Researcher: The target is the lipoyl-binding domain of glycine cleavage system H protein from Listeria monocytogenes serovar 1/2a.

Target sequence: SYVIGITDFAQDQLGDIVFVELPEVGDTVTKGDSIGSIESVKTVSDFYAPVTGKVVAVNETLEDEPELINSNPYDTGWILKLE

Starting minibinder: SNSNETVEDVADEIVDEIVDNVGNLSDDQIKELRDIILDQLRELGGDDPKKAKELYYKKYGPVYAIPDNNQ

In silico complex, binder last:
């Protein structure tokens, strides 16, 4: 499986993250498709599936604490897992 | 210009950047990560490393995909 998130560079470019739109567990995504969106104080950006797979987990904490993407993008700020 | 002569060299550069940020990736995870990135680069720019790198950072670069070494 794969852990999916936003790179440190990307979160810095986006600014403060205020909302994320995530797929549902059980959804199948295809490489290159838009699988969700990230809204910052500056802009809204789609993000794209890096591989084809099935969503097996989503980080539900991001509903309450989207700023974890900014503060700790590679650990607590993970977004979803694909299998 | 000759800083990135092949698409494979660009993939290695991107992998090194991710490994530096994440840490503690196994050789198998790094190899799989490289394969993913190389496939993305070739999809976007074929064998043109400069074009592939530019398009990569616009589409896939904002998102990391770290192989989970646990089954």
């Amino acid at each position: 499986s794969y852990v999916i998130g936003i790179t440190d560079f990307a979160q810095d470019q986006l600014g403060d993250i205020v909302f994320v739109e995530l797929p549902e567990v059980g959804d199948t995504v295809t490489k290159g498709d838009s699988i969700g969106s990230i809204e910052s104080v500056k802009t809204v950006s789609d993000f794209y599936a890096p591989v084809t797979g099935k969503v097996v987990a989503v980080n539900e904490t991001l509903e309450d604490e989207p700023e974890l993407i900014n503060s700790n993008p590679y650990d607590t700020g993970w977004i979803l897992k694909l299998e | 210009s000759n800083s990135n002569e092949t698409v494979e060299d660009v993939a290695d550069e991107i992998v090194d950047e991710i490994v530096d940020n994440v840490g503690n990736l196994s050789d198998d995870q790094i190899k799989e990560l490289r394969d993913i990135i190389l496939d993305q680069l070739r999809e976007l720019g074929g064998d043109d490393p400069k074009k592939a790198k530019e398009l990569y950072y616009k589409k896939y670069g904002p998102v990391y995909a770290i192989p989970d070494n646990n089954q």

Modeller: All structures and binding outcomes here are computed predictions, not measurements.

Researcher: The first trial is N21F. In the binder's first helix, Asn21 rests against the target's Tyr74. What happens with phenylalanine?

Modeller: The substitution is predicted to impair binding severely, so the starting design remains the current lead. No reliable bound arrangement emerges, which leaves no contacts to interpret. A large hydrophobic ring may simply not fit here.

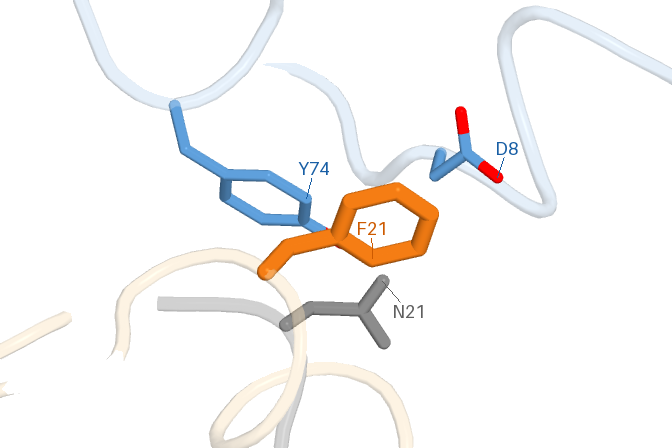
N21F beside target Asp8 and Tyr74, with the old side chain gray, the new one orange and target residues blue. Dashes in these pictures mark polar contacts in a single prediction; the description keeps to bonds found in a majority of the models.

Researcher: What about D68S? Asp68, in the binder's strand, touches the target's Ser1 and hydrogen-bonds to it, including backbone to backbone.

Modeller: The predicted effect is positive, and Ser68 joins the current lead. It keeps the backbone pairing and side-chain bonding, adding a hydrogen bond to Ser1's backbone. That bond could help, as could shedding a negative charge near an acidic target.

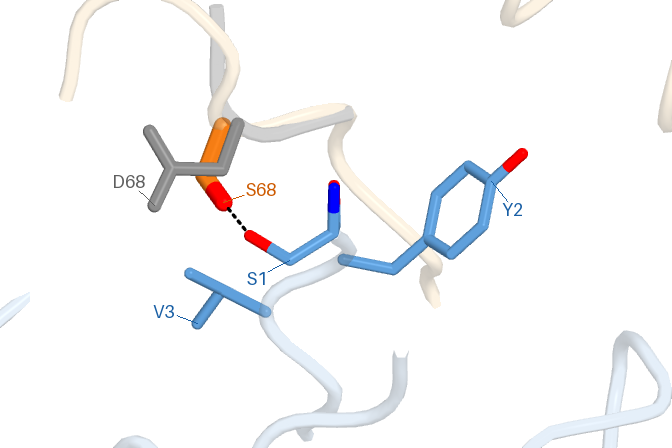
D68S with target Ser1, Tyr2 and Val3.

Researcher: Next is S68I, replacing the serine that hydrogen-bonds to the target's Ser1.

Modeller: Predicted binding is about the same, so serine stays. Isoleucine preserves the backbone pairing and trades the side-chain bonds for packing against target Ser1, Tyr2 and Val3. Those bonds appear replaceable.

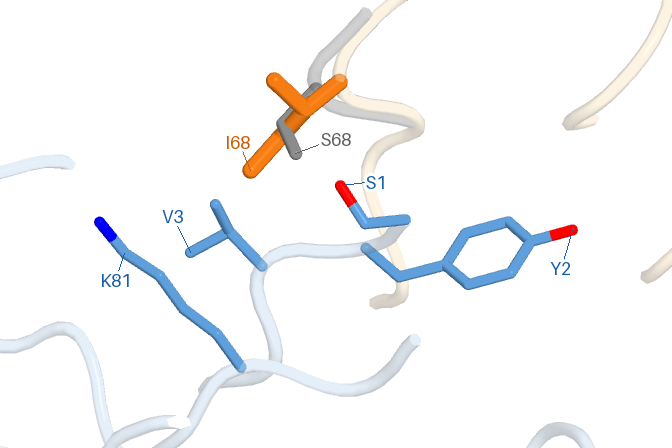
S68I with target Ser1, Tyr2, Val3 and Lys81.

Researcher: And S68Q, putting a longer polar side chain in place of that serine bonded to target Ser1?

Modeller: The predicted effect is neutral, and the current lead keeps Ser68. Glutamine pairs with Ser1 through its backbone and leans on target Val3. Since dissimilar uncharged residues do equally well, the earlier gain probably comes from removing aspartate.

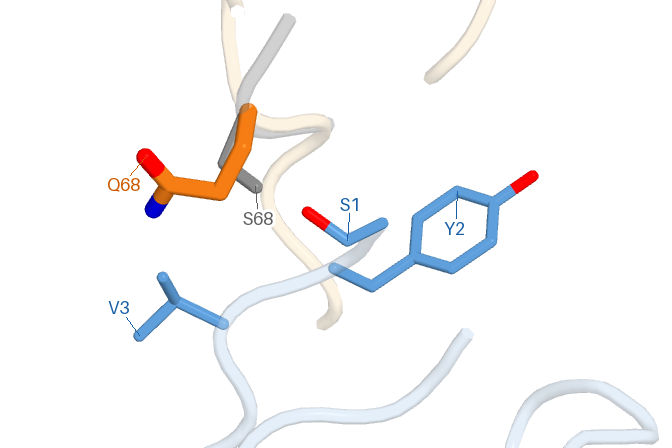
S68Q with target Ser1, Tyr2 and Val3.

Researcher: N21D gives a negative charge to the binder residue lying against the target's Tyr74. How does it fare?

Modeller: It is predicted to improve binding and is carried forward. Asp21 still touches Tyr74 and now hydrogen-bonds to it. A carboxylate is a good acceptor for a tyrosine hydroxyl, which may explain the gain with almost no change in size.

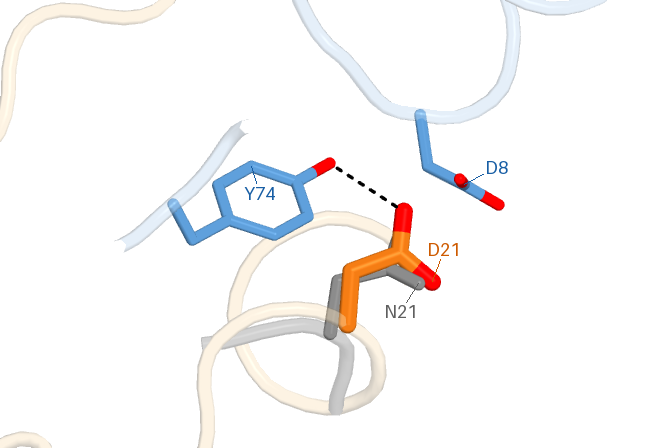
N21D with target Asp8 and Tyr74.

Researcher: Now Y64V, in the binder's strand. Tyr64 contacts the target from Val3 through Thr7, plus Pro73 and Tyr74. It pairs with Gly5's backbone and hydrogen-bonds to Pro73's backbone.

Modeller: The predicted effect is positive, so Val64 enters the current lead. It retains the Gly5 pairing but packs only against Thr7. Binder Val63 now reaches target Ile4, and binder Ala65 reaches target Tyr2. Valine favors strand geometry and may let this segment settle better. That apparently outweighs both the lost ring contacts and a shift at binder Asp21, which loses its hydrogen bond to Tyr74 and sits near the target's like-charged Asp8.

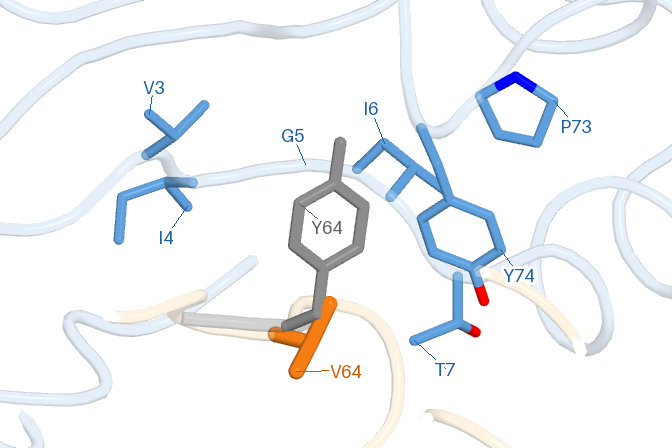
Y64V with target Val3 through Thr7, Pro73 and Tyr74.

Researcher: Then D21I. The binder's Asp21 touches target Tyr74 and lies close to target Asp8.

Modeller: This is predicted to impair binding, and Asp21 is retained. Isoleucine packs against both residues. New contacts also form from binder Tyr57, Gly61 and Val63 to target Phe9, Thr7 and Ile6, respectively. Neither these nor the removal of like charges brings a net benefit. Together with the phenylalanine result, this suggests the site prefers a small polar residue.

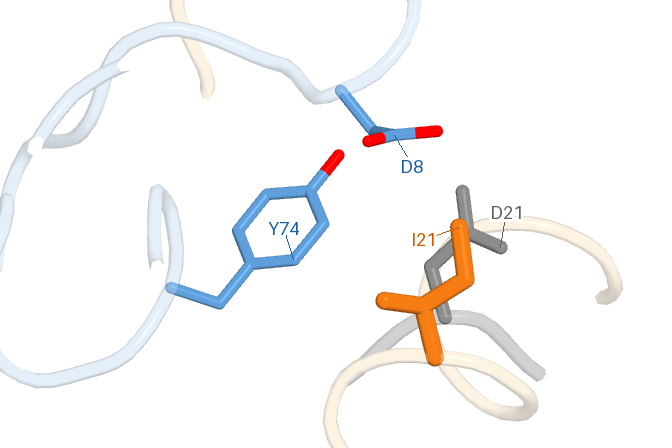
D21I with target Asp8 and Tyr74.

Researcher: Its neighbor in the binder helix, Val22, also rests on the target's Tyr74. What does V22L do?

Modeller: The predicted effect is negative, so valine stays. Leucine still touches Tyr74, and binder Asp21 even recovers its hydrogen bond to that tyrosine. The contacts do not explain the decline.

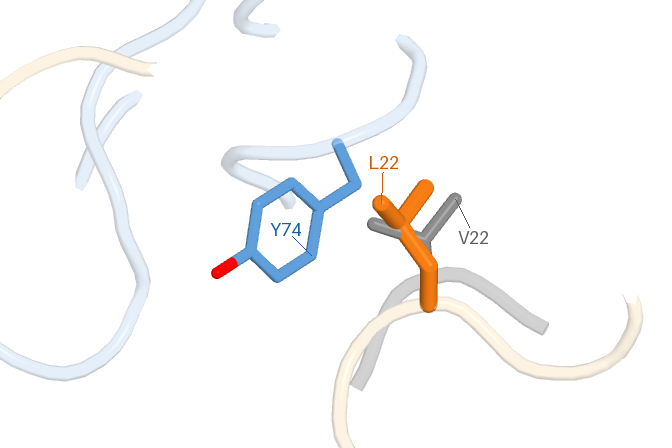
V22L with target Tyr74.

Researcher: Consider V64N. Binder Val64 pairs with the backbone of target Gly5 and packs against Thr7.

Modeller: Asparagine is predicted to impair binding greatly and is not kept. The backbone pairing survives, but the Thr7 packing disappears, and binder Val63 loses target Ile4. Asparagine is polar and less inclined to form strands, so it may seat this segment poorly.

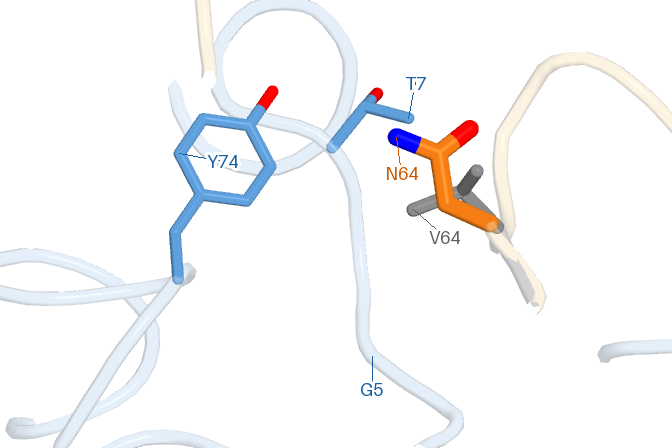
V64N with target Gly5, Thr7 and Tyr74.

Researcher: In the binder's second helix, Glu43 forms a salt bridge with the target's Lys31. What is the result of E43P?

Modeller: A strongly negative predicted effect leaves the current lead as it is. Proline makes no lasting target contact. Binder Lys59 also loses its hydrogen bond to target Gly32's backbone, and binder Val63 loses target Pro50. Proline both removes the charge and lacks the backbone hydrogen that a helix uses, so the salt bridge may be only part of the cost.

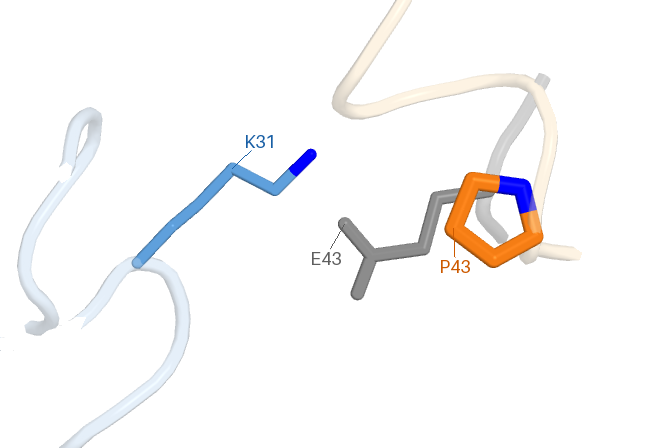
E43P with target Lys31.

Researcher: A65G removes the methyl group with which the binder's strand touches target Tyr2 and Pro50. Does that matter?

Modeller: It is predicted to impair binding, so Ala65 remains. Glycine only grazes target Tyr2, Val3, Ile4 and Pro50, and binder Val63 loses Ile4. The methyl probably fills a small space, while glycine may also make the strand too flexible.

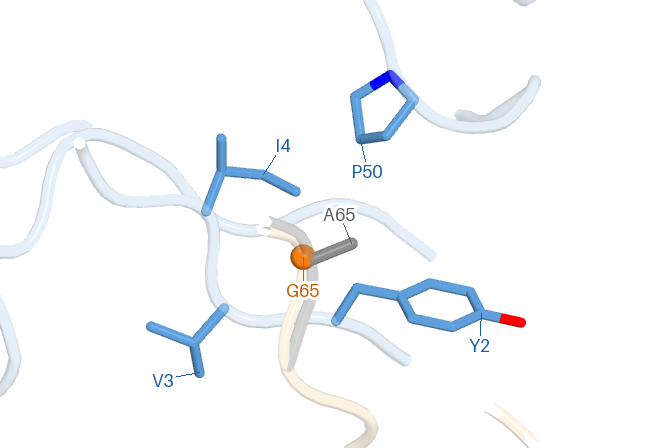
A65G with target Tyr2, Val3, Ile4 and Pro50.

Researcher: How about V22H, exchanging the valine against target Tyr74 for a polar ring?

Modeller: There is little predicted change, and the current lead keeps valine. Histidine maintains the Tyr74 contact, while binder Asp21 touches target Asp8 and binder Val63 touches target Gly5. Extra bulk alone therefore seems unlikely to explain the leucine result.

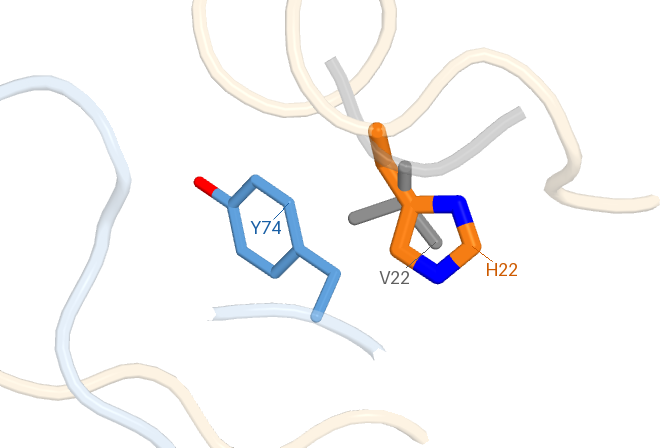
V22H with target Tyr74.

Researcher: And V22K, which puts a positive charge where that valine meets target Tyr74?

Modeller: Predicted binding holds about level, so Val22 stays. Lysine also lies against Tyr74, and binder Asp21 touches target Asp8. The new charge forms no salt bridge. This position seems to accept varied chemistry, though leucine remains an unexplained exception.

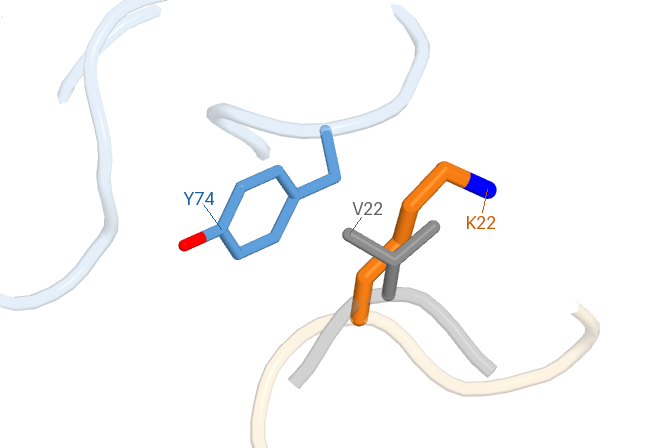
V22K with target Tyr74.

Researcher: Back in the binder's strand, Val63 packs against target Ile4, Phe47 and Pro50. What follows from V63N?

Modeller: The predicted effect is sharply negative, and valine is retained. Asparagine keeps Phe47 and hydrogen-bonds to the backbone of target Tyr48, but loses Ile4 and Pro50. Binder Asp21 also regains its bond to target Tyr74. These polar gains apparently cannot repay the cost of putting an amide into a hydrophobic patch.

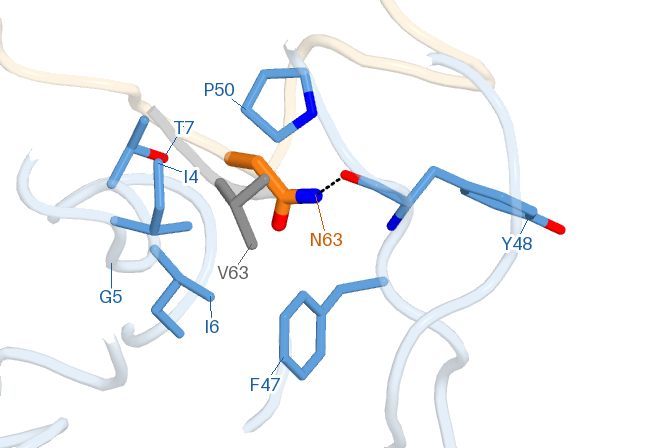
V63N with target Ile4 through Thr7, Phe47, Tyr48 and Pro50.

Researcher: V64Q replaces the binder valine that pairs with target Gly5 and touches Thr7. What is predicted?

Modeller: Glutamine is predicted to impair binding heavily, so Val64 stays. The Gly5 pairing persists without the Thr7 packing. Binder Val63 shifts from target Ile4 and Pro50 to Ile6, while binder Tyr57 reaches target Phe9 and binder Gly61 hydrogen-bonds to Thr7. Both amides tried here pull Val63 off Ile4, suggesting that position 64 helps place its neighbor.

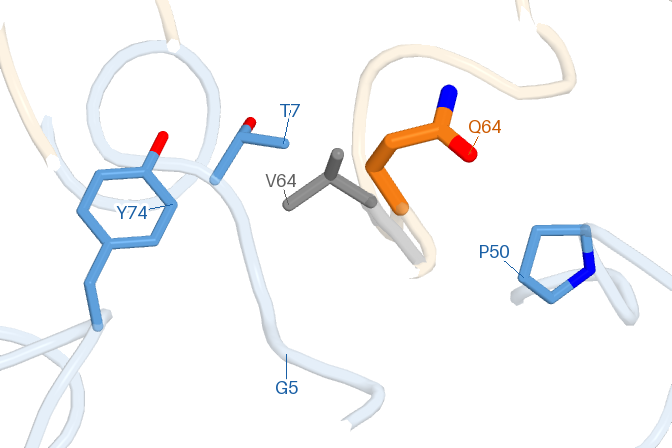
V64Q with target Gly5, Thr7, Pro50 and Tyr74.

Researcher: Asp39, in the binder's second helix, makes a salt bridge with target Lys31. How does D39E compare?

Modeller: The predicted effect is negligible, and Asp39 remains in the current lead. Glutamate makes the same salt bridge. The flexible lysine can probably accommodate either length of acid.

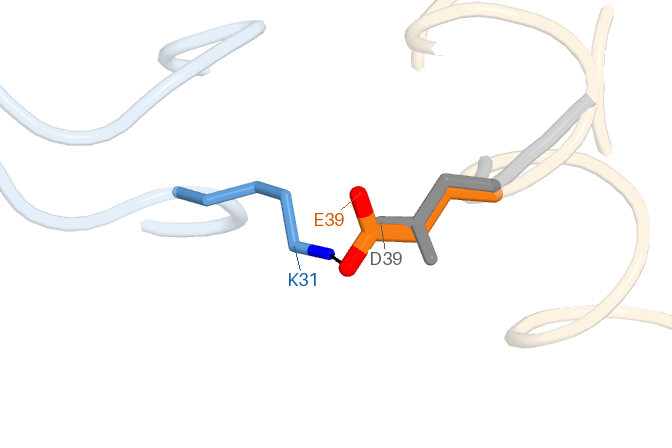
D39E with target Lys31.

Researcher: Now Y60R, in the binder's third helix. Tyr60 lies against target Lys31, Gly32 and Pro50.

Modeller: It is predicted to impair binding substantially and is dropped. Arginine only brushes target Gly32 and Tyr48. Binder Gln40 loses its hydrogen bond to Pro50's backbone, and binder Lys59 loses its bond and packing with Gly32. Binder Tyr57 and Pro62 gain contacts with target Phe9 and Ala10, respectively. The flat ring likely supports this whole patch, whereas arginine packs poorly and brings positive charge toward Lys31.

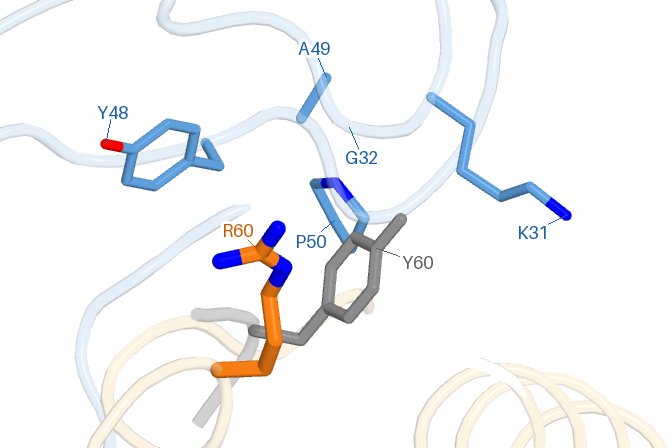
Y60R with target Lys31, Gly32, Tyr48, Ala49 and Pro50.

Researcher: What about S68H? In the current lead, binder Ser68 touches target Ser1 and pairs with its backbone.

Modeller: Predicted binding is essentially unchanged, so serine stays. Histidine keeps the pairing, adds a hydrogen bond from its own backbone to Ser1, and rests on target Val3. This fits a position where backbone pairing matters more than side-chain shape.

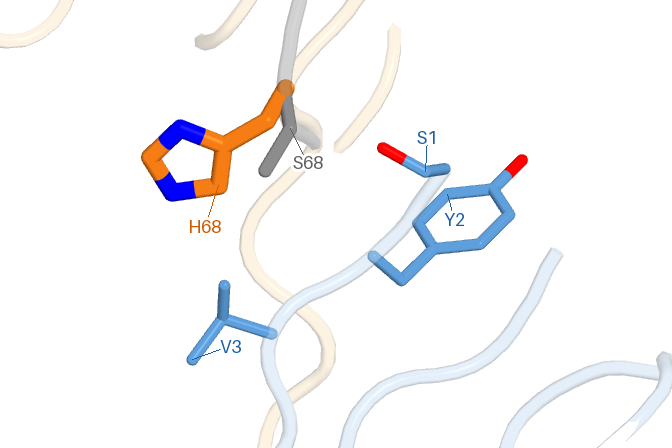
S68H with target Ser1, Tyr2 and Val3.

Researcher: Which design comes out best overall?

Modeller: The one carrying D68S, N21D and Y64V. It is predicted to bind far better than the starting design, with a confidently modelled interface.

Final sequence: SNSNETVEDVADEIVDEIVDDVGNLSDDQIKELRDIILDQLRELGGDDPKKAKELYYKKYGPVVAIPSNNQ

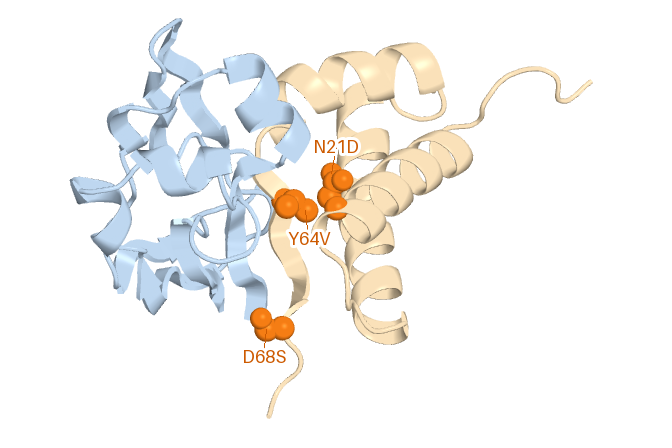
The whole final complex, with the target pale blue, the binder pale orange and side chains that differ from the start as orange spheres.

Researcher: What does this target want from a binder?

Modeller: The predictions favor a strand running along the target's first residues, with binder Pro62, Val64, Ile66 and Ser68 pairing backbone to backbone with target Thr7, Gly5, Val3 and Ser1. Compact hydrophobic side chains suit its middle: Val63 against Ile4, Phe47 and Pro50, Val64 against Thr7, and Ala65 against Tyr2 and Pro50. Position 68 accepts varied uncharged residues.

From the binder's helices, they favor Tyr60's ring against the target's Lys31, Gly32 and Pro50, and acids at 39 and 43 facing Lys31, with either acid serving at 39. Beside target Tyr74, position 21 does best with aspartate among the residues tried, while 22 accepts valine, histidine or lysine. Binder Glu32, Ile36 and Pro67 meet target Tyr2, and binder Gln40 and Lys59 hydrogen-bond to the target's backbone, but their preferences are untested.

The predictions argue against amides at 63 or 64, glycine at 65, aspartate at 68, proline at 43, arginine at 60, bulky hydrophobic residues at 21 and leucine at 22. They also favor a well-seated strand over sheer breadth of contact, since valine at 64 outperforms a tyrosine that touches much more of the target.